# Nanobody variants against bacterial L-rhamnose mutarotase

Target, L-rhamnose mutarotase: MNRRFGQIIRLKPEGADAYIRYHSAVWKDVLDTIKQCHITNYSIYHKDNILFAYFEYAGNDFEGDMDKMAADPETQKWWAVVKPLMEPIETRNANEFWADMEEIFHLD

Starting nanobody (VHH), numbered sequentially along the chain: QVQLVESGGGLVQAGGTLKLSCAASGSISSFNILAWYRQAPGKQRELVASIVFDDITYYADSVKGRFTISKDNAENTLYLRMNSLKPEDTAVYYCKAVLFRGGDYYDYWGQGTQVTVSS

Predicted starting complex, target first:
Amino acid sequence: MNRRFGQIIRLKPEGADAYIRYHSAVWKDVLDTIKQCHITNYSIYHKDNILFAYFEYAGNDFEGDMDKMAADPETQKWWAVVKPLMEPIETRNANEFWADMEEIFHLD
Amino acid sequence: QVQLVESGGGLVQAGGTLKLSCAASGSISSFNILAWYRQAPGKQRELVASIVFDDITYYADSVKGRFTISKDNAENTLYLRMNSLKPEDTAVYYCKAVLFRGGDYYDYWGQGTQVTVSS
């Protein structure tokens, strides 16, 4: 059974339009790395400069796959473009960029 | 520490033009986002325009087609050219710069320059 993740972050108002426009054409190598790290059903929703992301993880070593993603040079370049446009929420856990959300309901 | 200083504000008649400048004490080309905000008396500060890197510009609906944001990397200056000014454009205008470096955000604000548009 895949692990489910819900995550939240804010957009800086001055970067929000750019963020949305960049996500209309995410770089192919970034998409390939996401898939290679066993992330599926990945969606990002936007309203009022709030981003909600949902994805599932189908791998066996989440920490190892996230380390592999972070080491990917094209992913690092992509993050250099998109991270400046976002604003991490203050109540995030330590070392989070996107804040993990608690799942309070699930239906298969 | 980066300092941002706005200039070019003043009193202008409706329909007039002003050009605001925001001088940076450091290299303006290193910022990820440059922006102009404004705040009218009794209102919240609102985004007017932004440049993301040298790639994407944004304008609020209320100013689109009348205002132009631009920058000059050699002069380390951000500009806002304001045409067809209306009394509703009366506000203190602030420049903002965003730097994301080493996993950290650095937001810099100017002190503001007053723009007053008379009927």

All structures and binding outcomes here are computed predictions, with no experimental measurements behind them.

## Trial 1: Y58S

Binder Y58, in CDR2, rests against the target's D17. With serine there, predicted affinity is essentially unchanged, and the starting design remains the current lead. S58 keeps the contact and adds a hydrogen bond to D17, while small contacts come and go elsewhere. The aromatic ring appears dispensable.

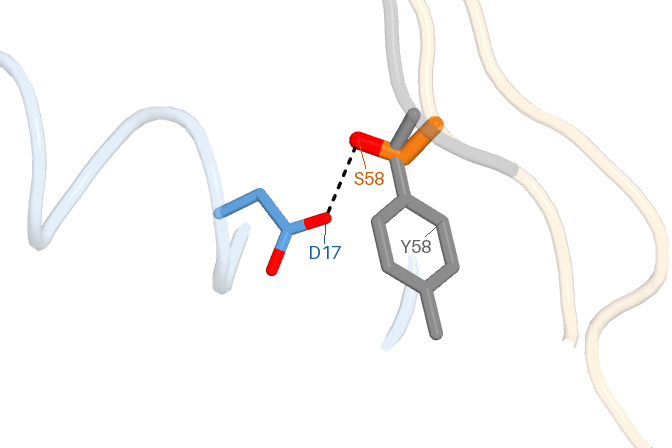
Y58S beside target D17, with the old side chain gray, the new one orange and target residues blue. Each close-up shows one of several predicted models, with close polar atoms joined by dashes; the description keeps to bonds found in a majority of the models.

## Trial 2: I56R

I56 of CDR2 lies against the target's helical residues A18, R21 and Y22. The arginine variant underperforms by a wide margin in silico and is dropped. It cannot be placed reliably on the target, plausibly because it trades compact hydrophobic packing for a positive charge near R21.

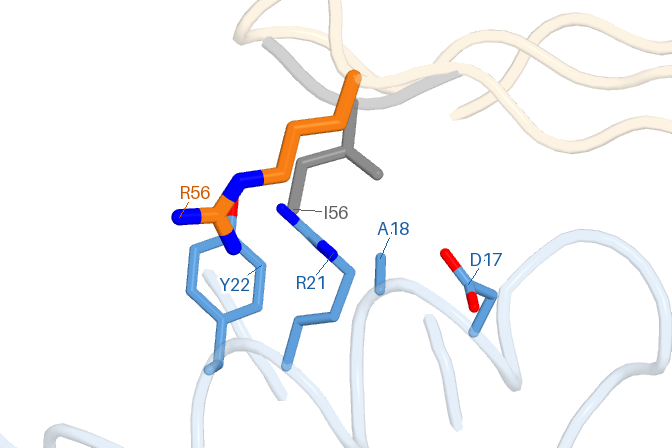
I56R with target D17, A18, R21 and Y22.

## Trial 3: S50K and D107E

In CDR2, S50 touches target E14 and hydrogen-bonds to its backbone, while D107 of CDR3 forms a salt bridge with target K12. Lengthening both side chains sharply decreases predicted affinity, so neither mutation is kept. The binding geometry becomes uncertain. Lysine may crowd the E14 loop, but the two effects cannot be separated.

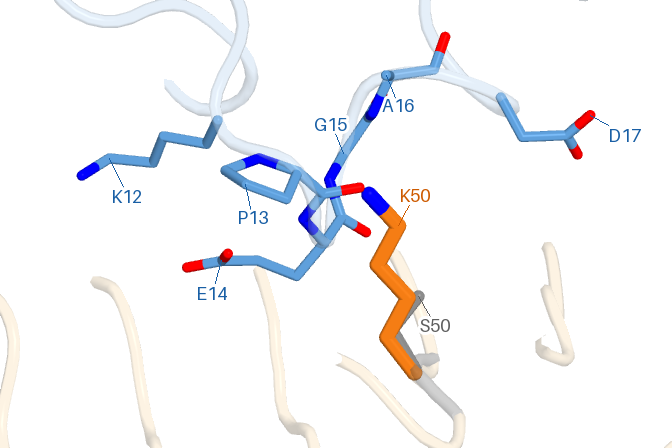
S50K, overlaid on the earlier pose, with target residues K12 through D17.

## Trial 4: Y58K

Lysine replaces the binder tyrosine that contacts target D17. This variant falls far below the current lead in silico and is discarded. No dependable complex emerges, although lysine could in principle pair with aspartate. A nearby opposite charge is apparently not enough to accommodate a long, flexible side chain here.

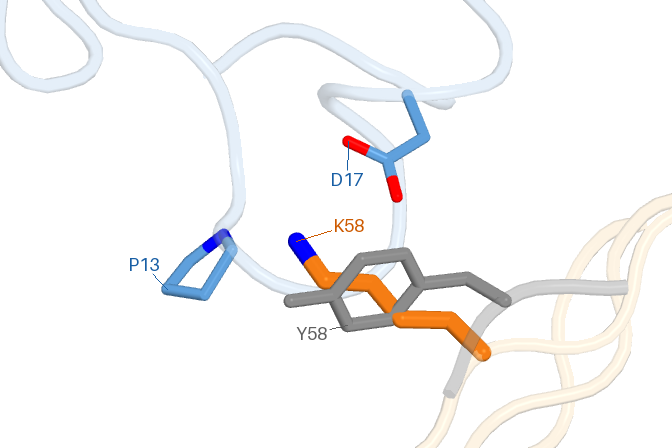
Y58K with target P13 and D17.

## Trial 5: Y58E

The same binder tyrosine, next to target D17, becomes glutamate. Predicted affinity decreases steeply, and the current lead stands. Again the pose is unresolved. Repulsion from D17 may contribute, but since lysine also fares poorly, the position seems to prefer neutral side chains.

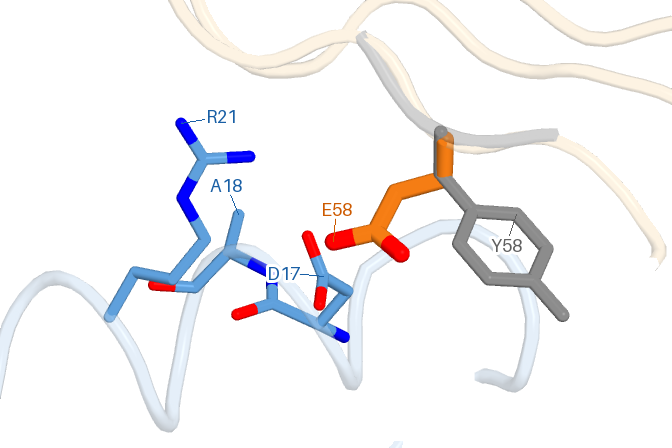
Y58E, overlaid on the earlier pose, with target D17, A18 and R21.

## Trial 6: Y105S

Y105 of CDR3 spreads across target K12, K83, P84, M86, P88 and F97, hydrogen-bonding to the backbones of K83 and M86. The serine variant outperforms the starting design in silico and becomes the current lead. S105 exchanges all those interactions for a hydrogen bond to K12, and binder D107 now lies near the like-charged target E87. The contacts alone do not explain the gain, though a smaller residue may let CDR3 settle more easily.

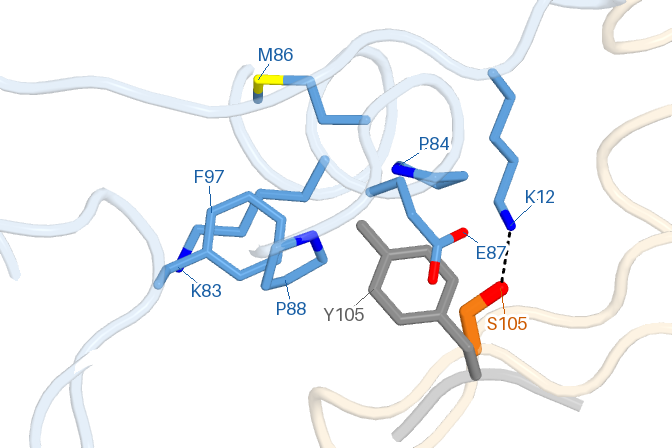
Y105S with target K12, K83, P84, M86, E87, P88 and F97.

## Trial 7: S50N

Asparagine takes the place of binder S50, which hydrogen-bonds to the backbone of target E14. A large decrease in predicted affinity follows, and serine is retained. The model finds no convincing placement. Asparagine can also donate hydrogen bonds, so its extra bulk against the target loop is the likelier problem.

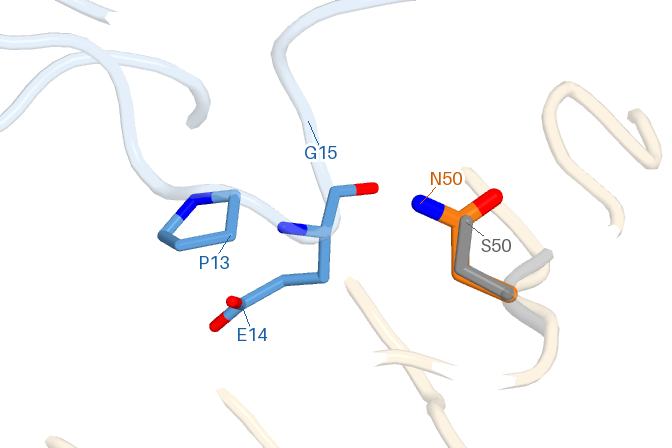
S50N, overlaid on the earlier pose, with target P13, E14 and G15.

## Trial 8: F53I

In the current lead, F53 of CDR2 contacts the target's helical V81 and P84. Isoleucine underperforms markedly in silico and is not adopted. The docking becomes uncertain even though the residue stays hydrophobic, perhaps because branching next to the backbone suits this loop position poorly.

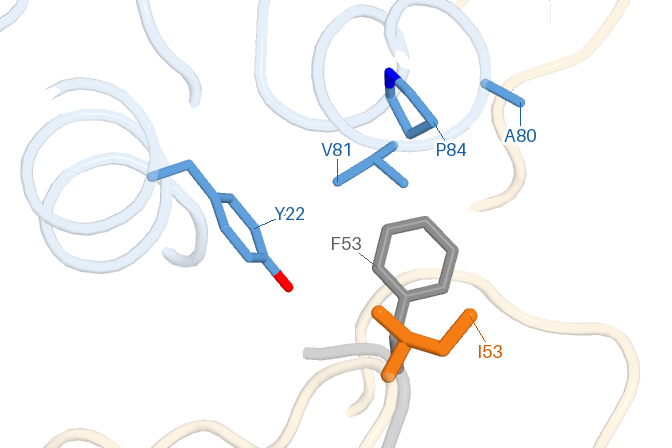
F53I, overlaid on the earlier pose, with target Y22, A80, V81 and P84.

## Trial 9: S50E

Binder S50, seated against target E14 and its backbone, is changed to glutamate. Predicted affinity decreases greatly, leaving the current lead in place. The nanobody adopts a different pose, in which E50 forms a salt bridge with target R21 and both touches and hydrogen-bonds to target Y22. A larger, acidic residue probably cannot sit beside E14, and the new interactions do not compensate.

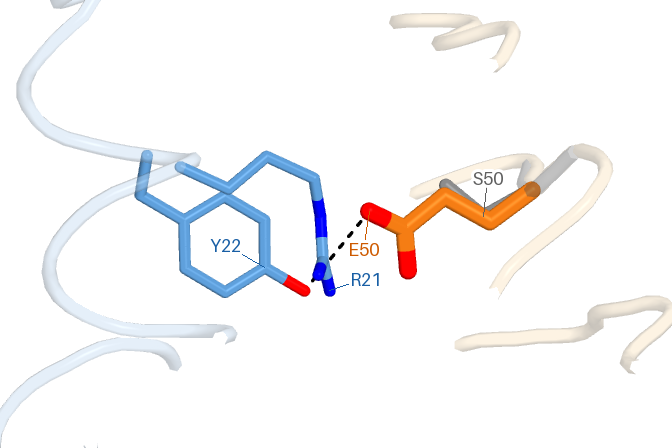
S50E with target R21 and Y22, the earlier binder overlaid on the variant's pose.

## Trial 10: I33D and A35S

Both binder residues belong to CDR1: I33 contacts target E14 and L85, and A35 also touches E14. In silico, the double mutant underperforms severely and is set aside. It has no well-defined pose. Aspartate would remove hydrophobic contact with L85 and bring negative charge toward E14, but neither mutation is tested alone.

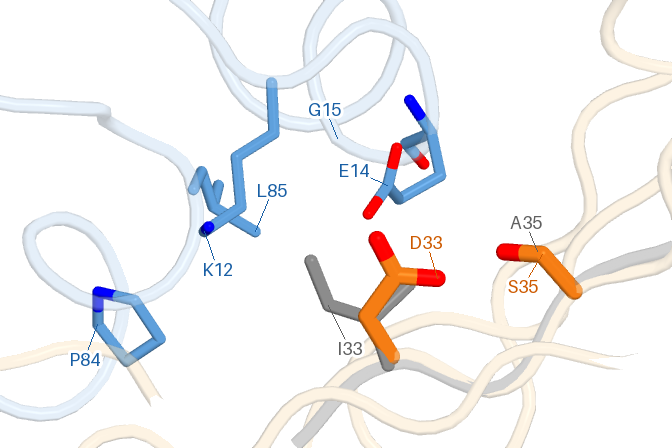
I33D and A35S, overlaid on the earlier pose, with target K12, E14, G15, P84 and L85.

## Trial 11: F53L and F100E

Binder F53 lies on target V81 and P84, and F100 of CDR3 covers target K83, P84 and F97. Replacing both rings causes a major decrease in predicted affinity, so the pair is rejected. No trustworthy complex is obtained. A carboxylate at position 100 may be ill suited to this largely nonpolar surface, although the trial does not isolate it.

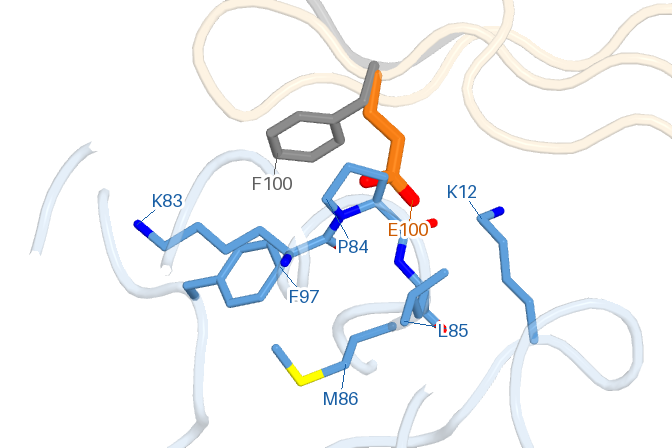
F100E, overlaid on the earlier pose, with target K12, K83, P84, L85, M86 and F97.

## Trial 12: F100I

Here only binder F100, the ring against target K83, P84 and F97, is replaced. The isoleucine variant strongly underperforms the current lead in silico and goes no further. I100 reaches only P84, suggesting that this patch needs the breadth of a ring as well as hydrophobicity.

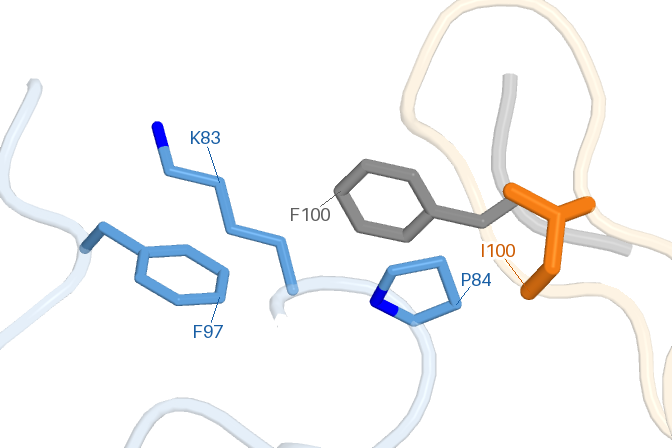
F100I with target K83, P84 and F97.

## Trial 13: Y58S and D104E

Binder Y58 contacts target D17, whereas D104 of CDR3 has no persistent target contact. Predicted affinity increases, and both mutations join Y105S in the current lead. S58 touches and hydrogen-bonds to D17, while E104 still makes no stable contact. Y58S alone was neutral in the starting design, so the gain could reflect D104E, the combination or the Y105S background.

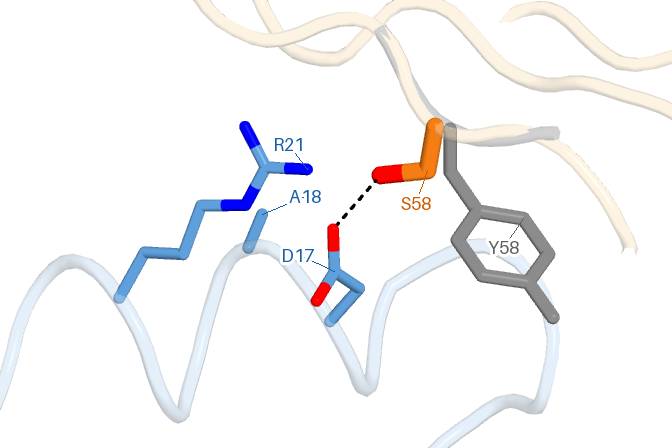
Y58S with target D17, A18 and R21.

## Trial 14: V98L

V98 of CDR3 sits against target K12 and E14. With leucine, the design underperforms in silico, and valine stays. L98 keeps the K12 contact but loses E14, and binder D107 is no longer close to target E87. The shorter valine seems to fit better between the two target side chains.

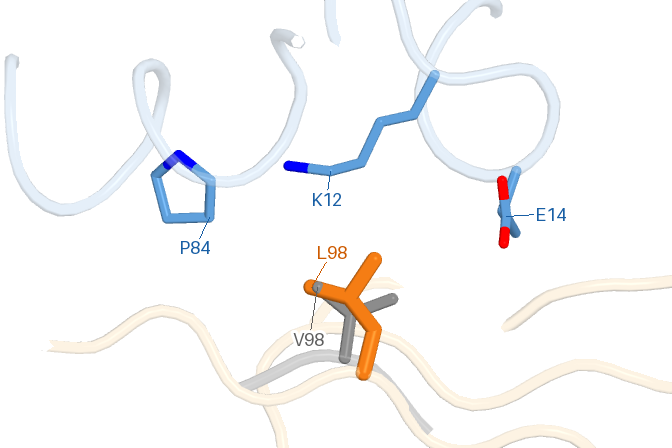
V98L with target K12, E14 and P84.

## Trial 15: F100I

Isoleucine is tried in the updated lead, where binder F100 still spans target K83, P84 and F97. The result is a large decrease in predicted affinity, and the mutation is not carried forward. I100 again touches only P84. Binder F53 gains contact with target Y22, but binder V52 and V98 lose target L85 and K12, respectively. The ring appears important in both backgrounds.

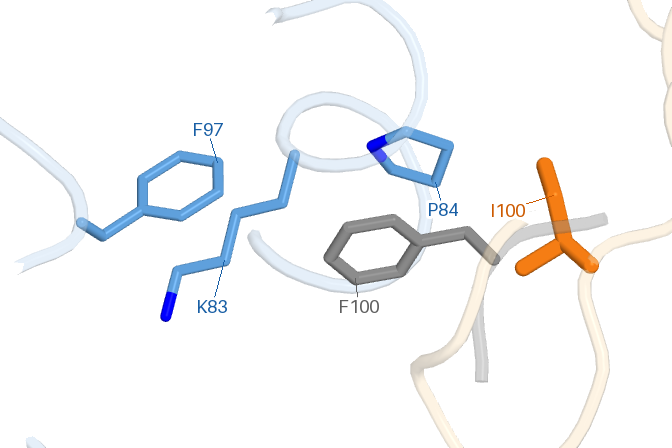
F100I with target K83, P84 and F97.

## Trial 16: F53L

Binder F53, against target V81 and P84, becomes leucine, this time with F100 intact. The variant outperforms the current lead in silico and replaces it. L53 retains only V81, while binder D55 gains packing against target Y22 and binder D107 is no longer near target E87. Leucine, like phenylalanine and unlike isoleucine, is unbranched at the beta carbon, and its smaller size may let CDR2 seat better. This points toward F100E as the liability in trial 11, though the backgrounds differ.

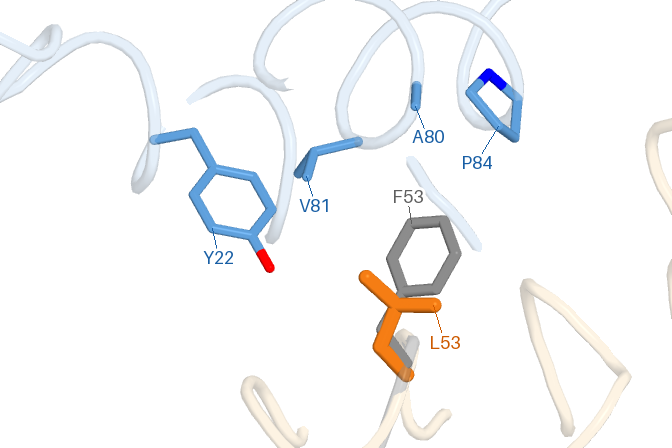
F53L with target Y22, A80, V81 and P84.

## Trial 17: N32W

N32 of CDR1 touches target P84. Tryptophan decreases predicted affinity substantially and is not retained. W32 keeps P84 and adds a hydrogen bond to the backbone of target A80. However, binder D55 loses its packing on target Y22, binder T57 its backbone hydrogen bond to target R21, and binder F100 its contact with target F97. The bulky indole probably displaces the neighboring loops.

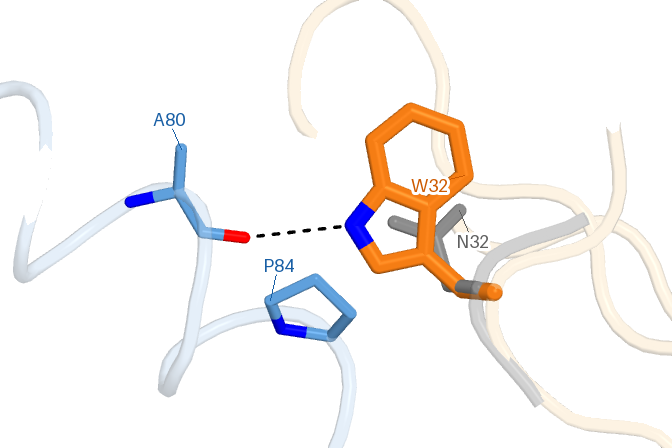
N32W with target A80 and P84.

## Final design and target preferences

The best design is the trial 16 variant, carrying F53L, Y58S, D104E and Y105S. It far outperforms the starting design in silico, and its interface is predicted with confidence.

Final sequence: QVQLVESGGGLVQAGGTLKLSCAASGSISSFNILAWYRQAPGKQRELVASIVLDDITSYADSVKGRFTISKDNAENTLYLRMNSLKPEDTAVYYCKAVLFRGGESYDYWGQGTQVTVSS

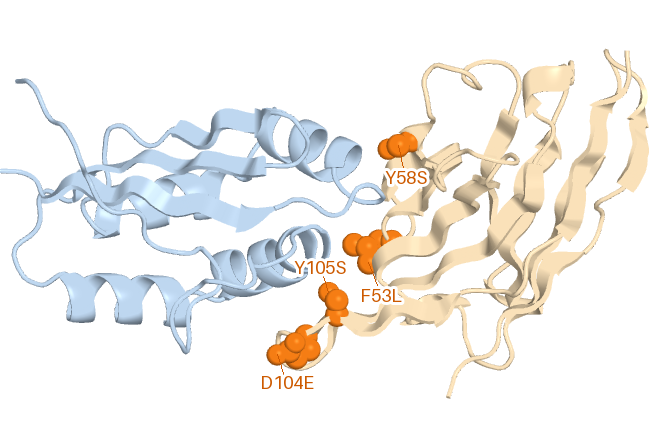
The final complex, with the target pale blue, the binder pale orange and side chains that differ from the start as orange spheres.

The predictions favor a close fit around target E14. Binder Y37 hydrogen-bonds to it, K96 forms a salt bridge, and I33, L47 and V98 enclose it. Position 50 is best left as a small serine that bonds to the E14 backbone, and position 98 prefers valine to leucine.

On the target's helices, the models favor hydrophobic binder residues: V52 against A18 and L85, I56 against A18, R21 and Y22, and leucine at 53 against V81. An aromatic F100 covers target K83, P84 and F97. Binder D55 and the T57 backbone add hydrogen bonds to target Y22 and R21, while small serines at 58 and 105 bond to target D17 and K12.

The predictions argue against larger residues at binder position 50, tryptophan at 32, isoleucine at 53 or 100, arginine at 56 and long charged side chains at 58. Here, preserving the fit of the whole interface appears to matter more than adding an individual contact.